Editing a nanobody against a VOC family protein

The target was a VOC family protein from the Terrabacteria group, possibly a single domain of it: MANIVPYINFAKNSQEATTFYKGVFGGDAEVQLEGERVIHLDFQSGGIHFMGSDLQSGQAGLESSNGSSLVLNCDSEEQLRDFYAKLVDGGKEVFAPTDSGWGAIVAHCTDQFGVTWLMNYDKPQS

The starting binder was a nanobody (VHH) of 113 residues: QVQLQESGGGLVQPGGSLRLSCAASGTTISTYFMGWYRQAPGKERELVASIGKLGTITYAESVEGRFTISRDNVKNTLYLQMNSLKPEDTAMYYCRDWDTDSWGQGTQVTVSS

Folding the sequences together gives this model.
């Protein structure tokens, strides 16, 4: 069955990025190197899965998010707020965690590596 | 092993101020990811303020503009300055070190006229 996995283009700092994401999500990354450059990484922590590599010279324009976000579906409001606090460290807030008014808590930021995250927690029906 | 001890809670009137302290021992907290949480009776625990390893500070919407998180590397202490206190700020307040997943035992803040 076909599926989709996010692939992130890093500016030659994806080893730092894997350390950062392990600190946020736990889990592990498989990393393949060519010299000191990461030519492939595969990060997994439970249901969180993405891949990436360090950009090569001549790949200008691939590092832009161009308005795309990764949706992080959280298990609780506390988890959402913890993830937001960790992901936004050294990055940029789009909006802090807030009640959407349609039954979810949401947050949005760009992290220090230029990855944009939209966090979502669907509140229990009550 | 990091050990965290909160203090500075108490009873205060609406509009008043309190300064919470979280003294750390067993390590230096200057580069740690730390935060303050609170839990009121019958409510879920919530993150109130955090300070990251790279210095980014976050606040819950309900306290932004009224609370200030800081840390003092000389005293190895995390602070929460709480101004313009409201009855809804009544809760047990906890500090947490995410790097070691350590929690303090909490300090009670009660805001009532």
């Amino acid at each position: 069955m076909a599926n989709i996995v996010p692939y992130i283009n890093f500016a030659k700092n994806s080893q730092e990025a894997t350390t950062f994401y392990k600190g946020v999500f736990g889990g592990d990354a498989e990393v393949q190197l060519e010299g000191e450059r990461v030519i492939h990484l595969d990060f997994q922590s439970g249901g969180i899965h993405f891949m990436g590599s360090d950009l090569q010279s001549g790949q200008a324009g691939l590092e832009s998010s161009n308005g795309s976000s990764l949706v992080l579906n959280c298990d609780s409001e506390e988890q959402l707020r913890d993830f937001y606090a960790k992901l936004v460290d050294g990055g940029k807030e789009v909006f802090a965690p807030t009640d959407s008014g349609w039954g979810a808590i949401v947050a949005h930021c760009t992290d220090q590596f230029g990855v944009t995250w939209l966090m979502n927690y669907d509140k229990p029906q009550s | 092993q990091v050990q965290l001890q909160e203090s500075g809670g108490g009873l205060v009137q609406p509009g008043g101020s309190l300064r919470l302290s979280c003294a750390a021992s067993g390590t230096t907290i200057s580069t740690y990811f730390m935060g303050w949480y609170r839990q009121a009776p019958g409510k879920e625990r919530e993150l109130v303020a955090s300070i990251g390893k790279l210095g980014t500070i976050t606040y819950a919407e309900s306290v932004e503009g009224r609370f200030t998180i800081s840390r003092d590397n000389v005293k190895n202490t995390l602070y929460l300055q709480m101004n313009s206190l409201k009855p809804e700020d009544t809760a047990m307040y906890y500090c947490r070190d995410w790097d070691t997943d350590s929690w303090g035992q909490g300090t009670q803040v009660t805001v009532s006229s």

The site centred on the target helix running from E78 to V88 and the loop after it, which carries D89 and G90. Residues are numbered sequentially along each chain, without an antibody numbering scheme. In the starting design, the nanobody's CDR2 gathered around target D89, while F33 in CDR1 and R96 and W98 in CDR3 met the helix. The framework also took part, with Y37 hydrogen bonded to target D82, R45 forming a salt bridge with E78, L47 resting against R81 and E61 hydrogen bonded to T98.

All structures and binding outcomes described here came from computational prediction, and none was measured. Each trial made one edit to the parent, the highest-ranked design at that point.

The first trial, T56→R in CDR2, ranked far worse than the starting design. The threonine had lain against target V88 and D89, hydrogen bonding to D89 through both backbone and side chain, and also to the backbone of G90. With arginine, the binder could not be placed reliably. A positive charge might seem a good partner for aspartate, but the long side chain probably could not reproduce the short-range bonds of a hydroxyl.

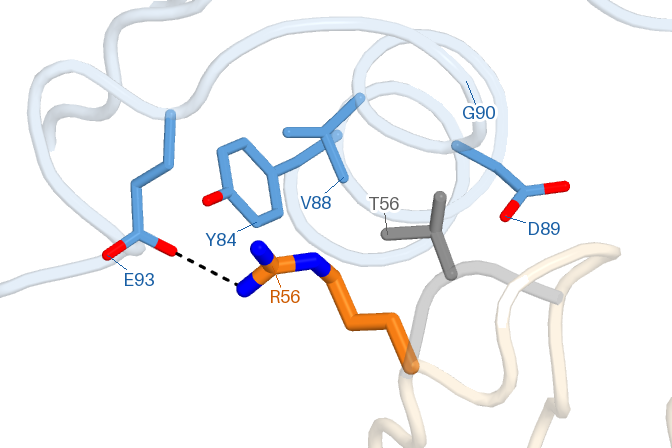
T56→R near target V88, D89 and G90, with the old side chain in gray, the new one in orange and target residues in blue. Dashes in these pictures mark polar contacts in a single prediction; the description keeps to bonds found in a majority of the models.

In the second trial, F33→W in CDR1 was predicted to be helpful. Phenylalanine had touched target A85, K86 and D89. Tryptophan gave up A85, kept the other two and reached F20, G23 and V24 on another helix, while adding a hydrogen bond to D89. The indole offers both a broader nonpolar face and an NH donor, which plausibly suited a spot where hydrophobic residues lie near a carboxylate. This design became the parent.

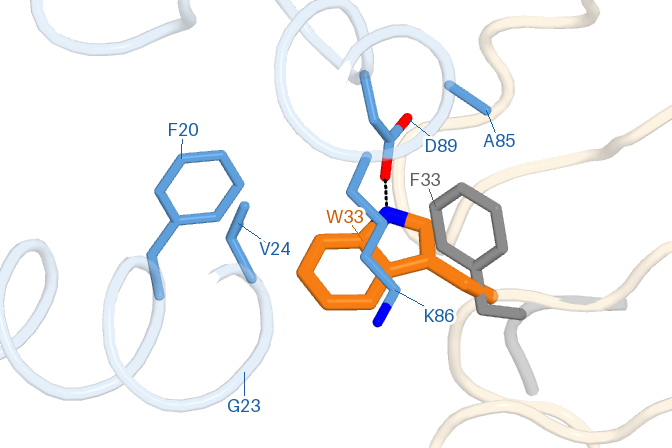
F33→W with target F20, G23, V24, A85, K86 and D89.

The third trial placed S50→R in CDR2, and the variant was predicted to bind far worse. Serine had only grazed target A85, and the arginine variant had no dependable binding geometry. A light contact need not mean spare room, and the helix may have passed too close to admit a long, charged side chain.

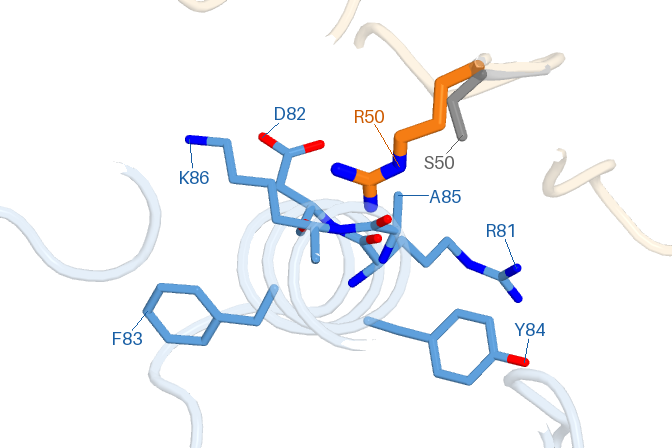
S50→R laid onto the earlier design's pose, beside target R81, D82, Y84 and A85.

T58→F, the fourth trial, also ranked far below the parent. This CDR2 threonine had sat against target Y84 and A85. Although phenylalanine could in principle stack with the tyrosine, the prediction settled on no clear complex, suggesting that the ring was too bulky for the space.

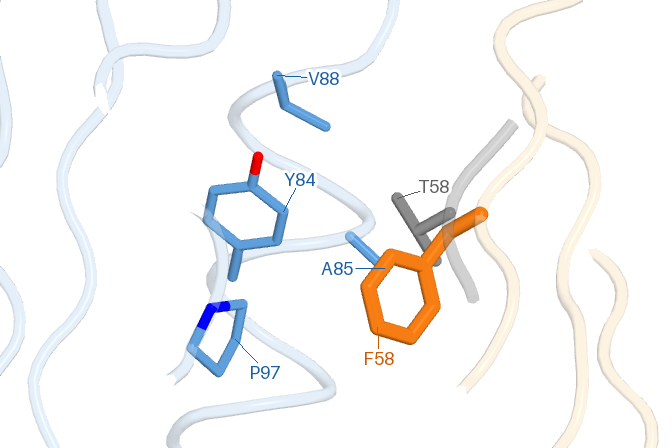
T58→F with target Y84, A85, V88 and P97.

In the fifth trial, T56→Q was predicted to be very harmful. The threonine's contacts with target V88, D89 and G90 gave way to an uncertain placement of the whole binder. Glutamine can both donate and accept hydrogen bonds, so polarity alone appeared insufficient. Its amide sits farther from the backbone than the threonine hydroxyl.

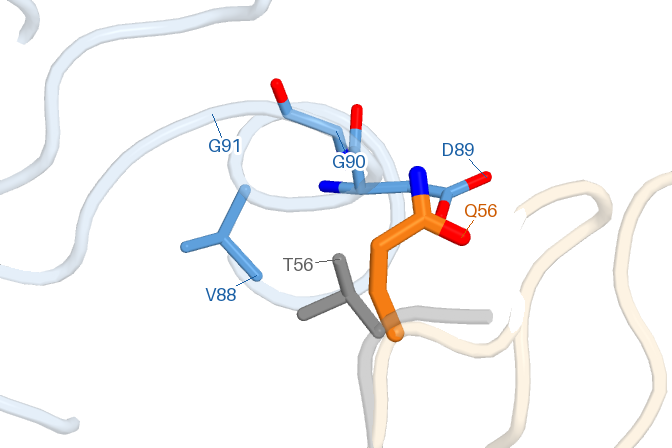
T56→Q laid onto the earlier design's pose, near target V88, D89, G90 and G91.

The sixth trial, G55→Y in CDR2, ranked worse than the parent. Glycine had made a backbone hydrogen bond to target D89, whereas tyrosine merely brushed that residue. Glycine can adopt backbone angles that are costly for other residues, so the edit may have reshaped the turn and moved its backbone away from D89.

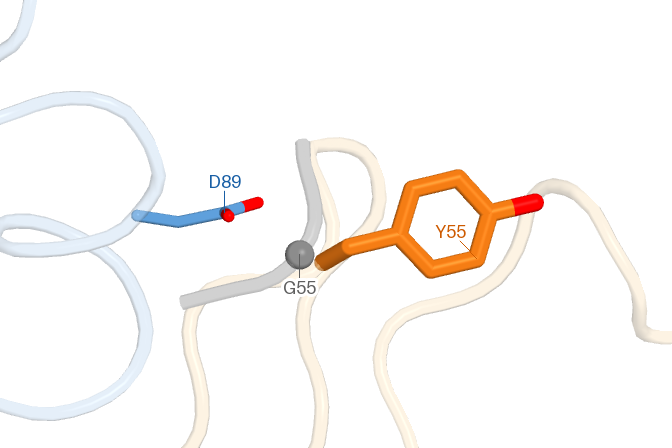
G55→Y beside target D89.

For the seventh trial, R96→N in CDR3, the prediction was of far worse binding. Arginine had formed a salt bridge with target D82, and with asparagine no trustworthy pose emerged. Being shorter and neutral, asparagine presumably lacked both the reach and the charge to pair with that aspartate.

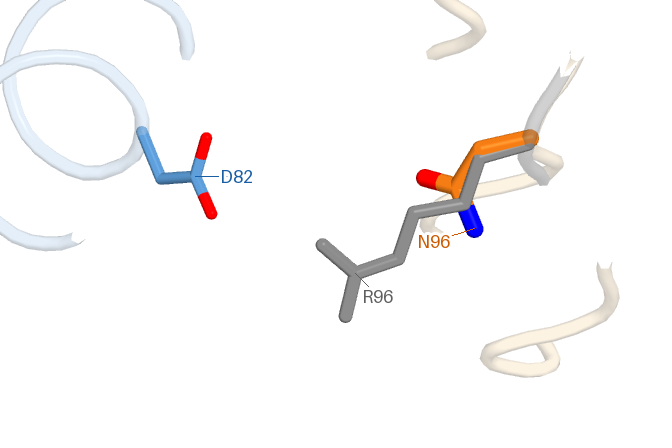
R96→N laid onto the earlier design's pose, opposite target D82.

G52→K in CDR2, the eighth trial, ranked far worse. The glycine had made only a glancing contact with target D89, and the lysine variant could not be positioned with confidence. Any attraction to the aspartate was probably outweighed by the difficulty of fitting a side chain where the parent had none.

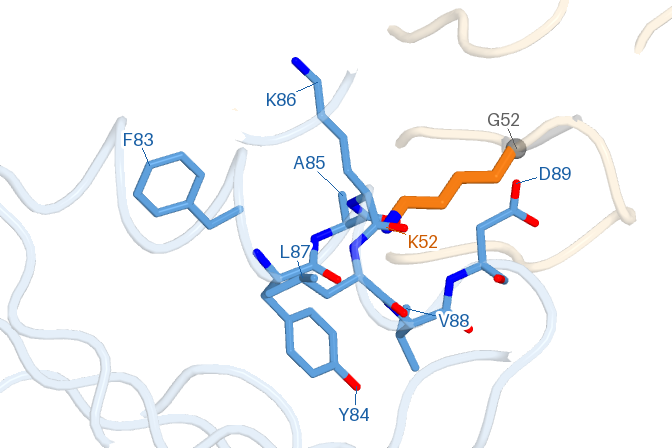
G52→K laid onto the earlier design's pose, among target A85, K86, V88 and D89.

The ninth trial made W98→S in CDR3, which was predicted to be strongly harmful. The tryptophan had covered target D82, A85 and K86, and serine left the binding mode unresolved. A broad ring can bury the nonpolar parts of such residues, including the hydrocarbon stem of lysine, and serine likely left that surface uncovered.

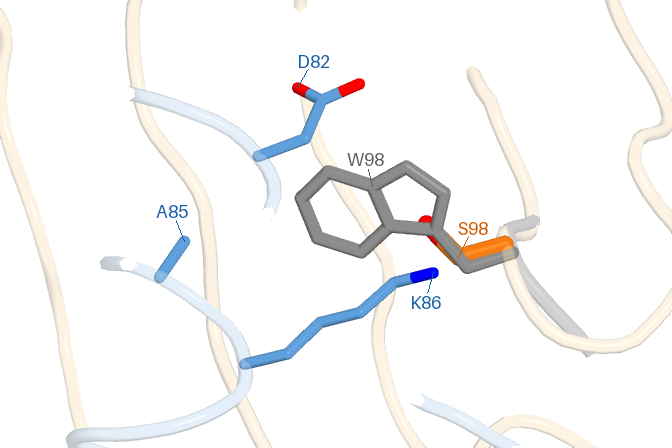
W98→S laid onto the earlier design's pose, facing target D82, A85 and K86.

In the tenth trial, T56→Y was predicted to bind far worse than the parent. No reliable arrangement replaced the threonine's hold on target V88, D89 and G90. Tyrosine retains a hydroxyl, but carries it at the far end of a rigid ring, probably beyond the partners that threonine reached.

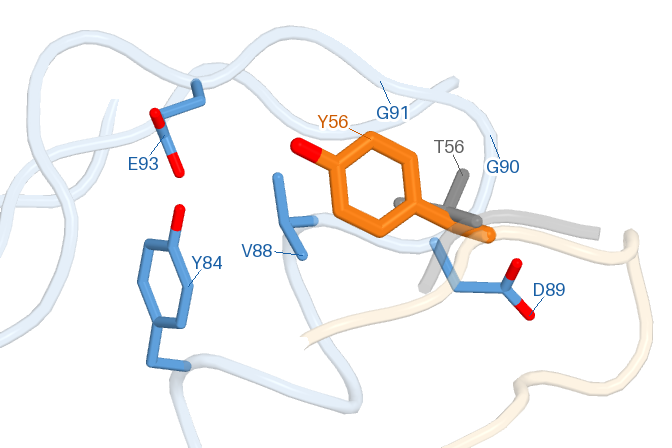
T56→Y with target Y84, V88, D89 and G90.

The eleventh trial, T56→K, likewise ranked far worse. Where threonine had bonded to target D89 and G90, lysine gave no convincing complex. Together with the arginine result, this suggested that a positive charge near D89 could not substitute for a close-fitting hydroxyl.

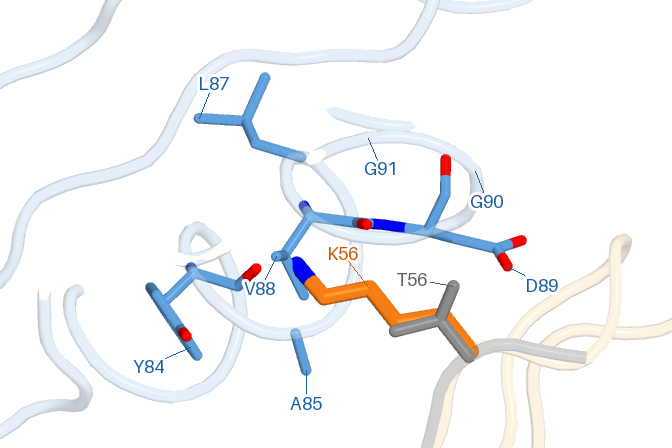
T56→K laid onto the earlier design's pose, near target V88, D89 and G90.

G52→F was predicted to be very harmful in the twelfth trial. Glycine's faint contact with target D89 was exchanged for an ill-defined pose. Because an uncharged ring fared as poorly as lysine, bulk or the loss of glycine's flexibility seemed a likelier cause than charge.

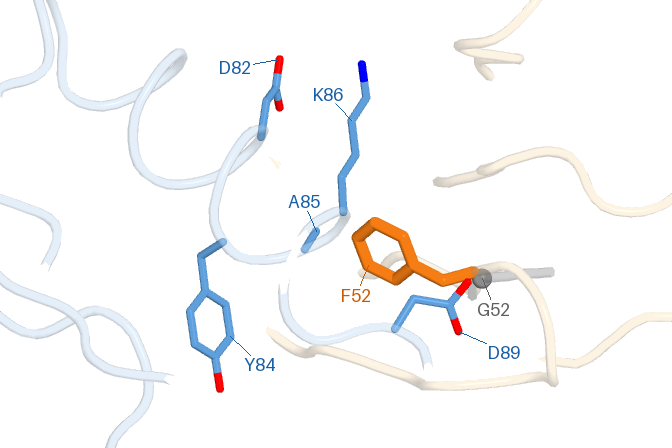
G52→F laid onto the earlier design's pose, among target Y84, A85, K86 and D89.

The thirteenth trial, Y32→M in CDR1, ranked better than the parent. Neither tyrosine nor methionine touched the target consistently, so the contacts did not explain the gain. An indirect effect on the loop carrying the neighbouring W33 was possible but unproven. The edit was carried forward, giving a parent with both M32 and W33.

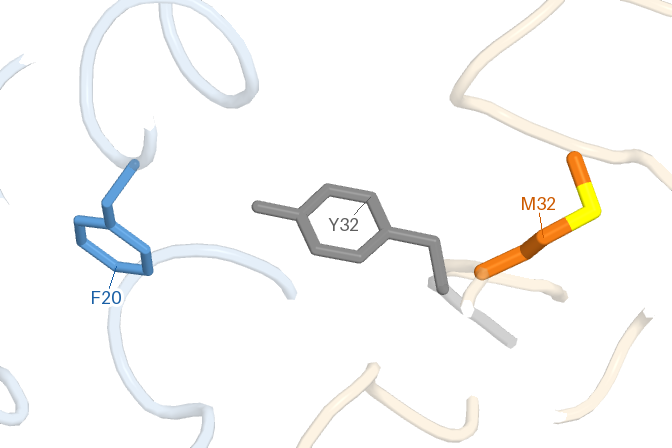
Y32→M with target F20.

In the fourteenth trial, T56→V was predicted to bind worse than this new parent. Valine kept the packing against target V88 and D89 and the backbone hydrogen bond to D89, but lost the side-chain bonds to D89 and the G90 backbone. Valine has nearly the shape of threonine, with a methyl in place of the hydroxyl, so this comparison pointed most directly to the value of that hydroxyl.

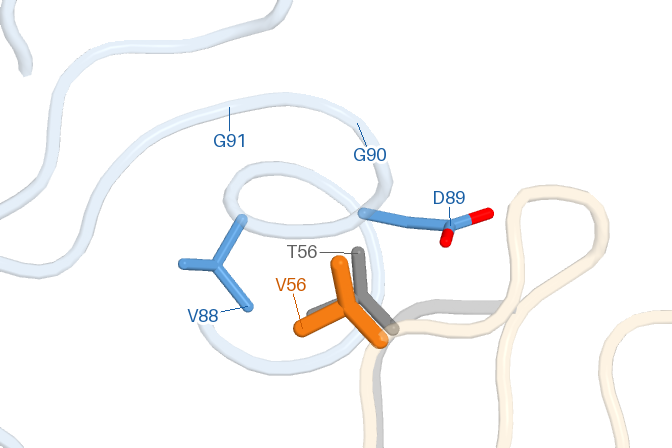
T56→V with target V88, D89, G90 and G91.

The fifteenth trial, G52→Y, ranked far worse. Glycine had just skimmed target D89, and tyrosine, like lysine and phenylalanine before it, left the binder without a credible placement. Adding a hydroxyl to the ring did not help, consistent with a position that had little room for a large side chain.

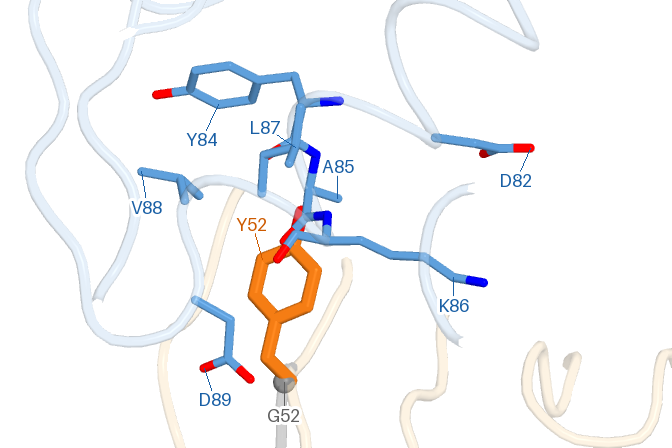
G52→Y laid onto the earlier design's pose, among target Y84, A85, K86 and D89.

With W98→Y, the sixteenth trial, predicted binding was far worse. In this parent the tryptophan lay against target D82 and K86, while tyrosine retained only K86. Aromatic character was therefore not enough. Taken with the serine result, this implied that the full breadth of the indole was needed to span the two helix residues.

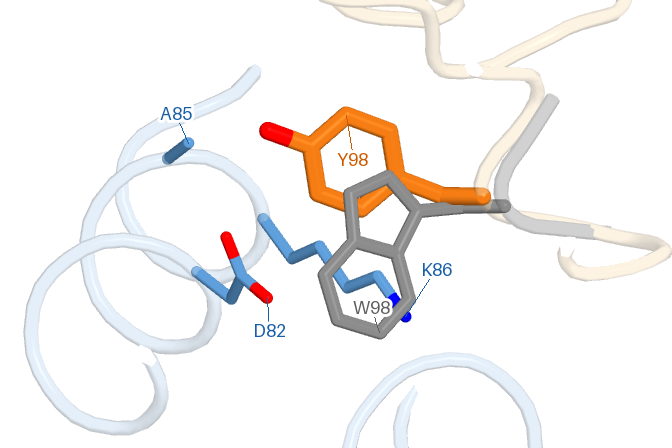
W98→Y with target D82, A85 and K86.

The seventeenth trial repeated S50→R, now with M32 present, and it again ranked far worse. The serine's marginal contact with target A85 was once more replaced by an uncertain pose, so the apparent lack of room held in both parents.

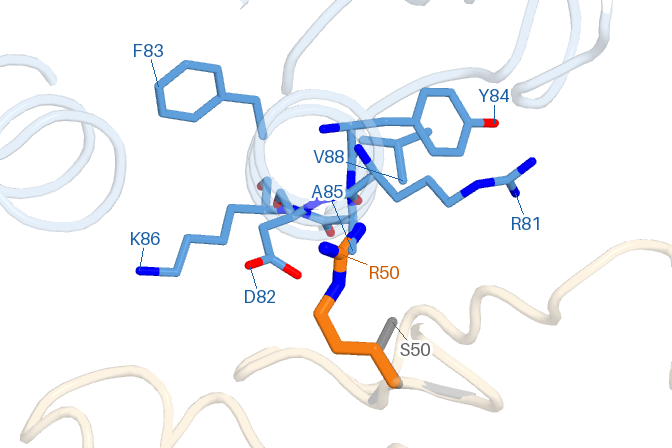
S50→R laid onto the earlier design's pose, beside target R81, D82, A85 and K86.

The eighteenth trial revisited T56→Y, which was predicted to be harmful, though by a smaller margin than on the earlier parent. This time the complex was well enough defined to show tyrosine against target V88 and D89, with the backbone hydrogen bond to D89 intact. As with valine, the side-chain bonds to D89 and G90 were gone, which probably accounted for the loss. The contacts did not reveal why this parent tolerated the edit better.

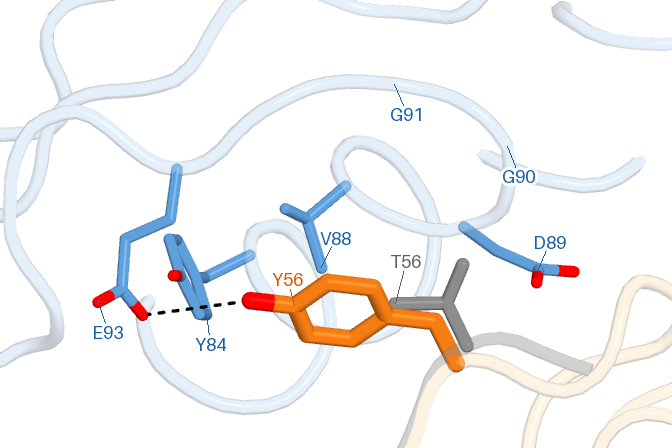
T56→Y with target V88, D89, G90 and G91.

The best design overall thus carried F33→W and Y32→M. It ranked far better than the start, and its interface was predicted with confidence.

Its sequence was: QVQLQESGGGLVQPGGSLRLSCAASGTTISTMWMGWYRQAPGKERELVASIGKLGTITYAESVEGRFTISRDNVKNTLYLQMNSLKPEDTAMYYCRDWDTDSWGQGTQVTVSS

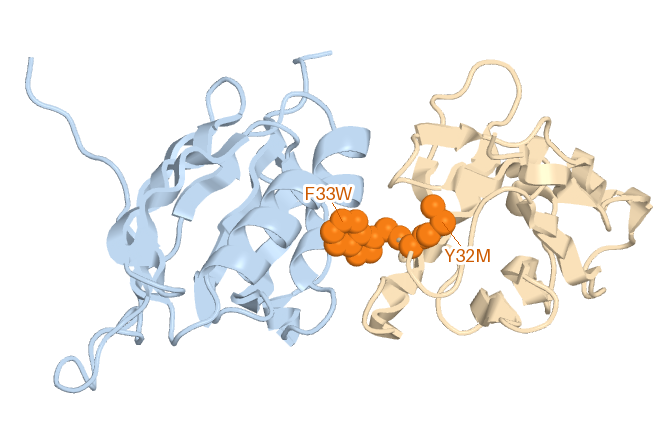
The whole final complex, with the target in pale blue, the binder in pale orange and the side chains that differ from the start as orange spheres.

For this target, the predictions favored a binder that surrounds D89 with hydrogen bonds and covers the adjoining helix. Target D89 was held by the backbone of binder residues 53 to 56 and by the side chains of T56 and W33. Position 56 did best with threonine, whose hydroxyl also reached the target's G90 backbone. Tryptophan was preferred at 33, where it extended to target F20, G23 and V24, and at 98, where it spanned D82 and K86. Target D82 favored the long, positive side chain of R96, and methionine was preferred to tyrosine at binder position 32 for reasons that remained unclear. The framework contacts of Y37 with target D82, R45 with E78 and L47 with R81 persisted but were never tested.

The predictions argued against large side chains at binder S50, G52, G55 and T58, against smaller ones at R96 and W98, and against moving or removing the hydroxyl of T56. Although the site is rich in acidic residues, every added lysine or arginine ranked far worse, suggesting that close fit mattered more here than extra positive charge.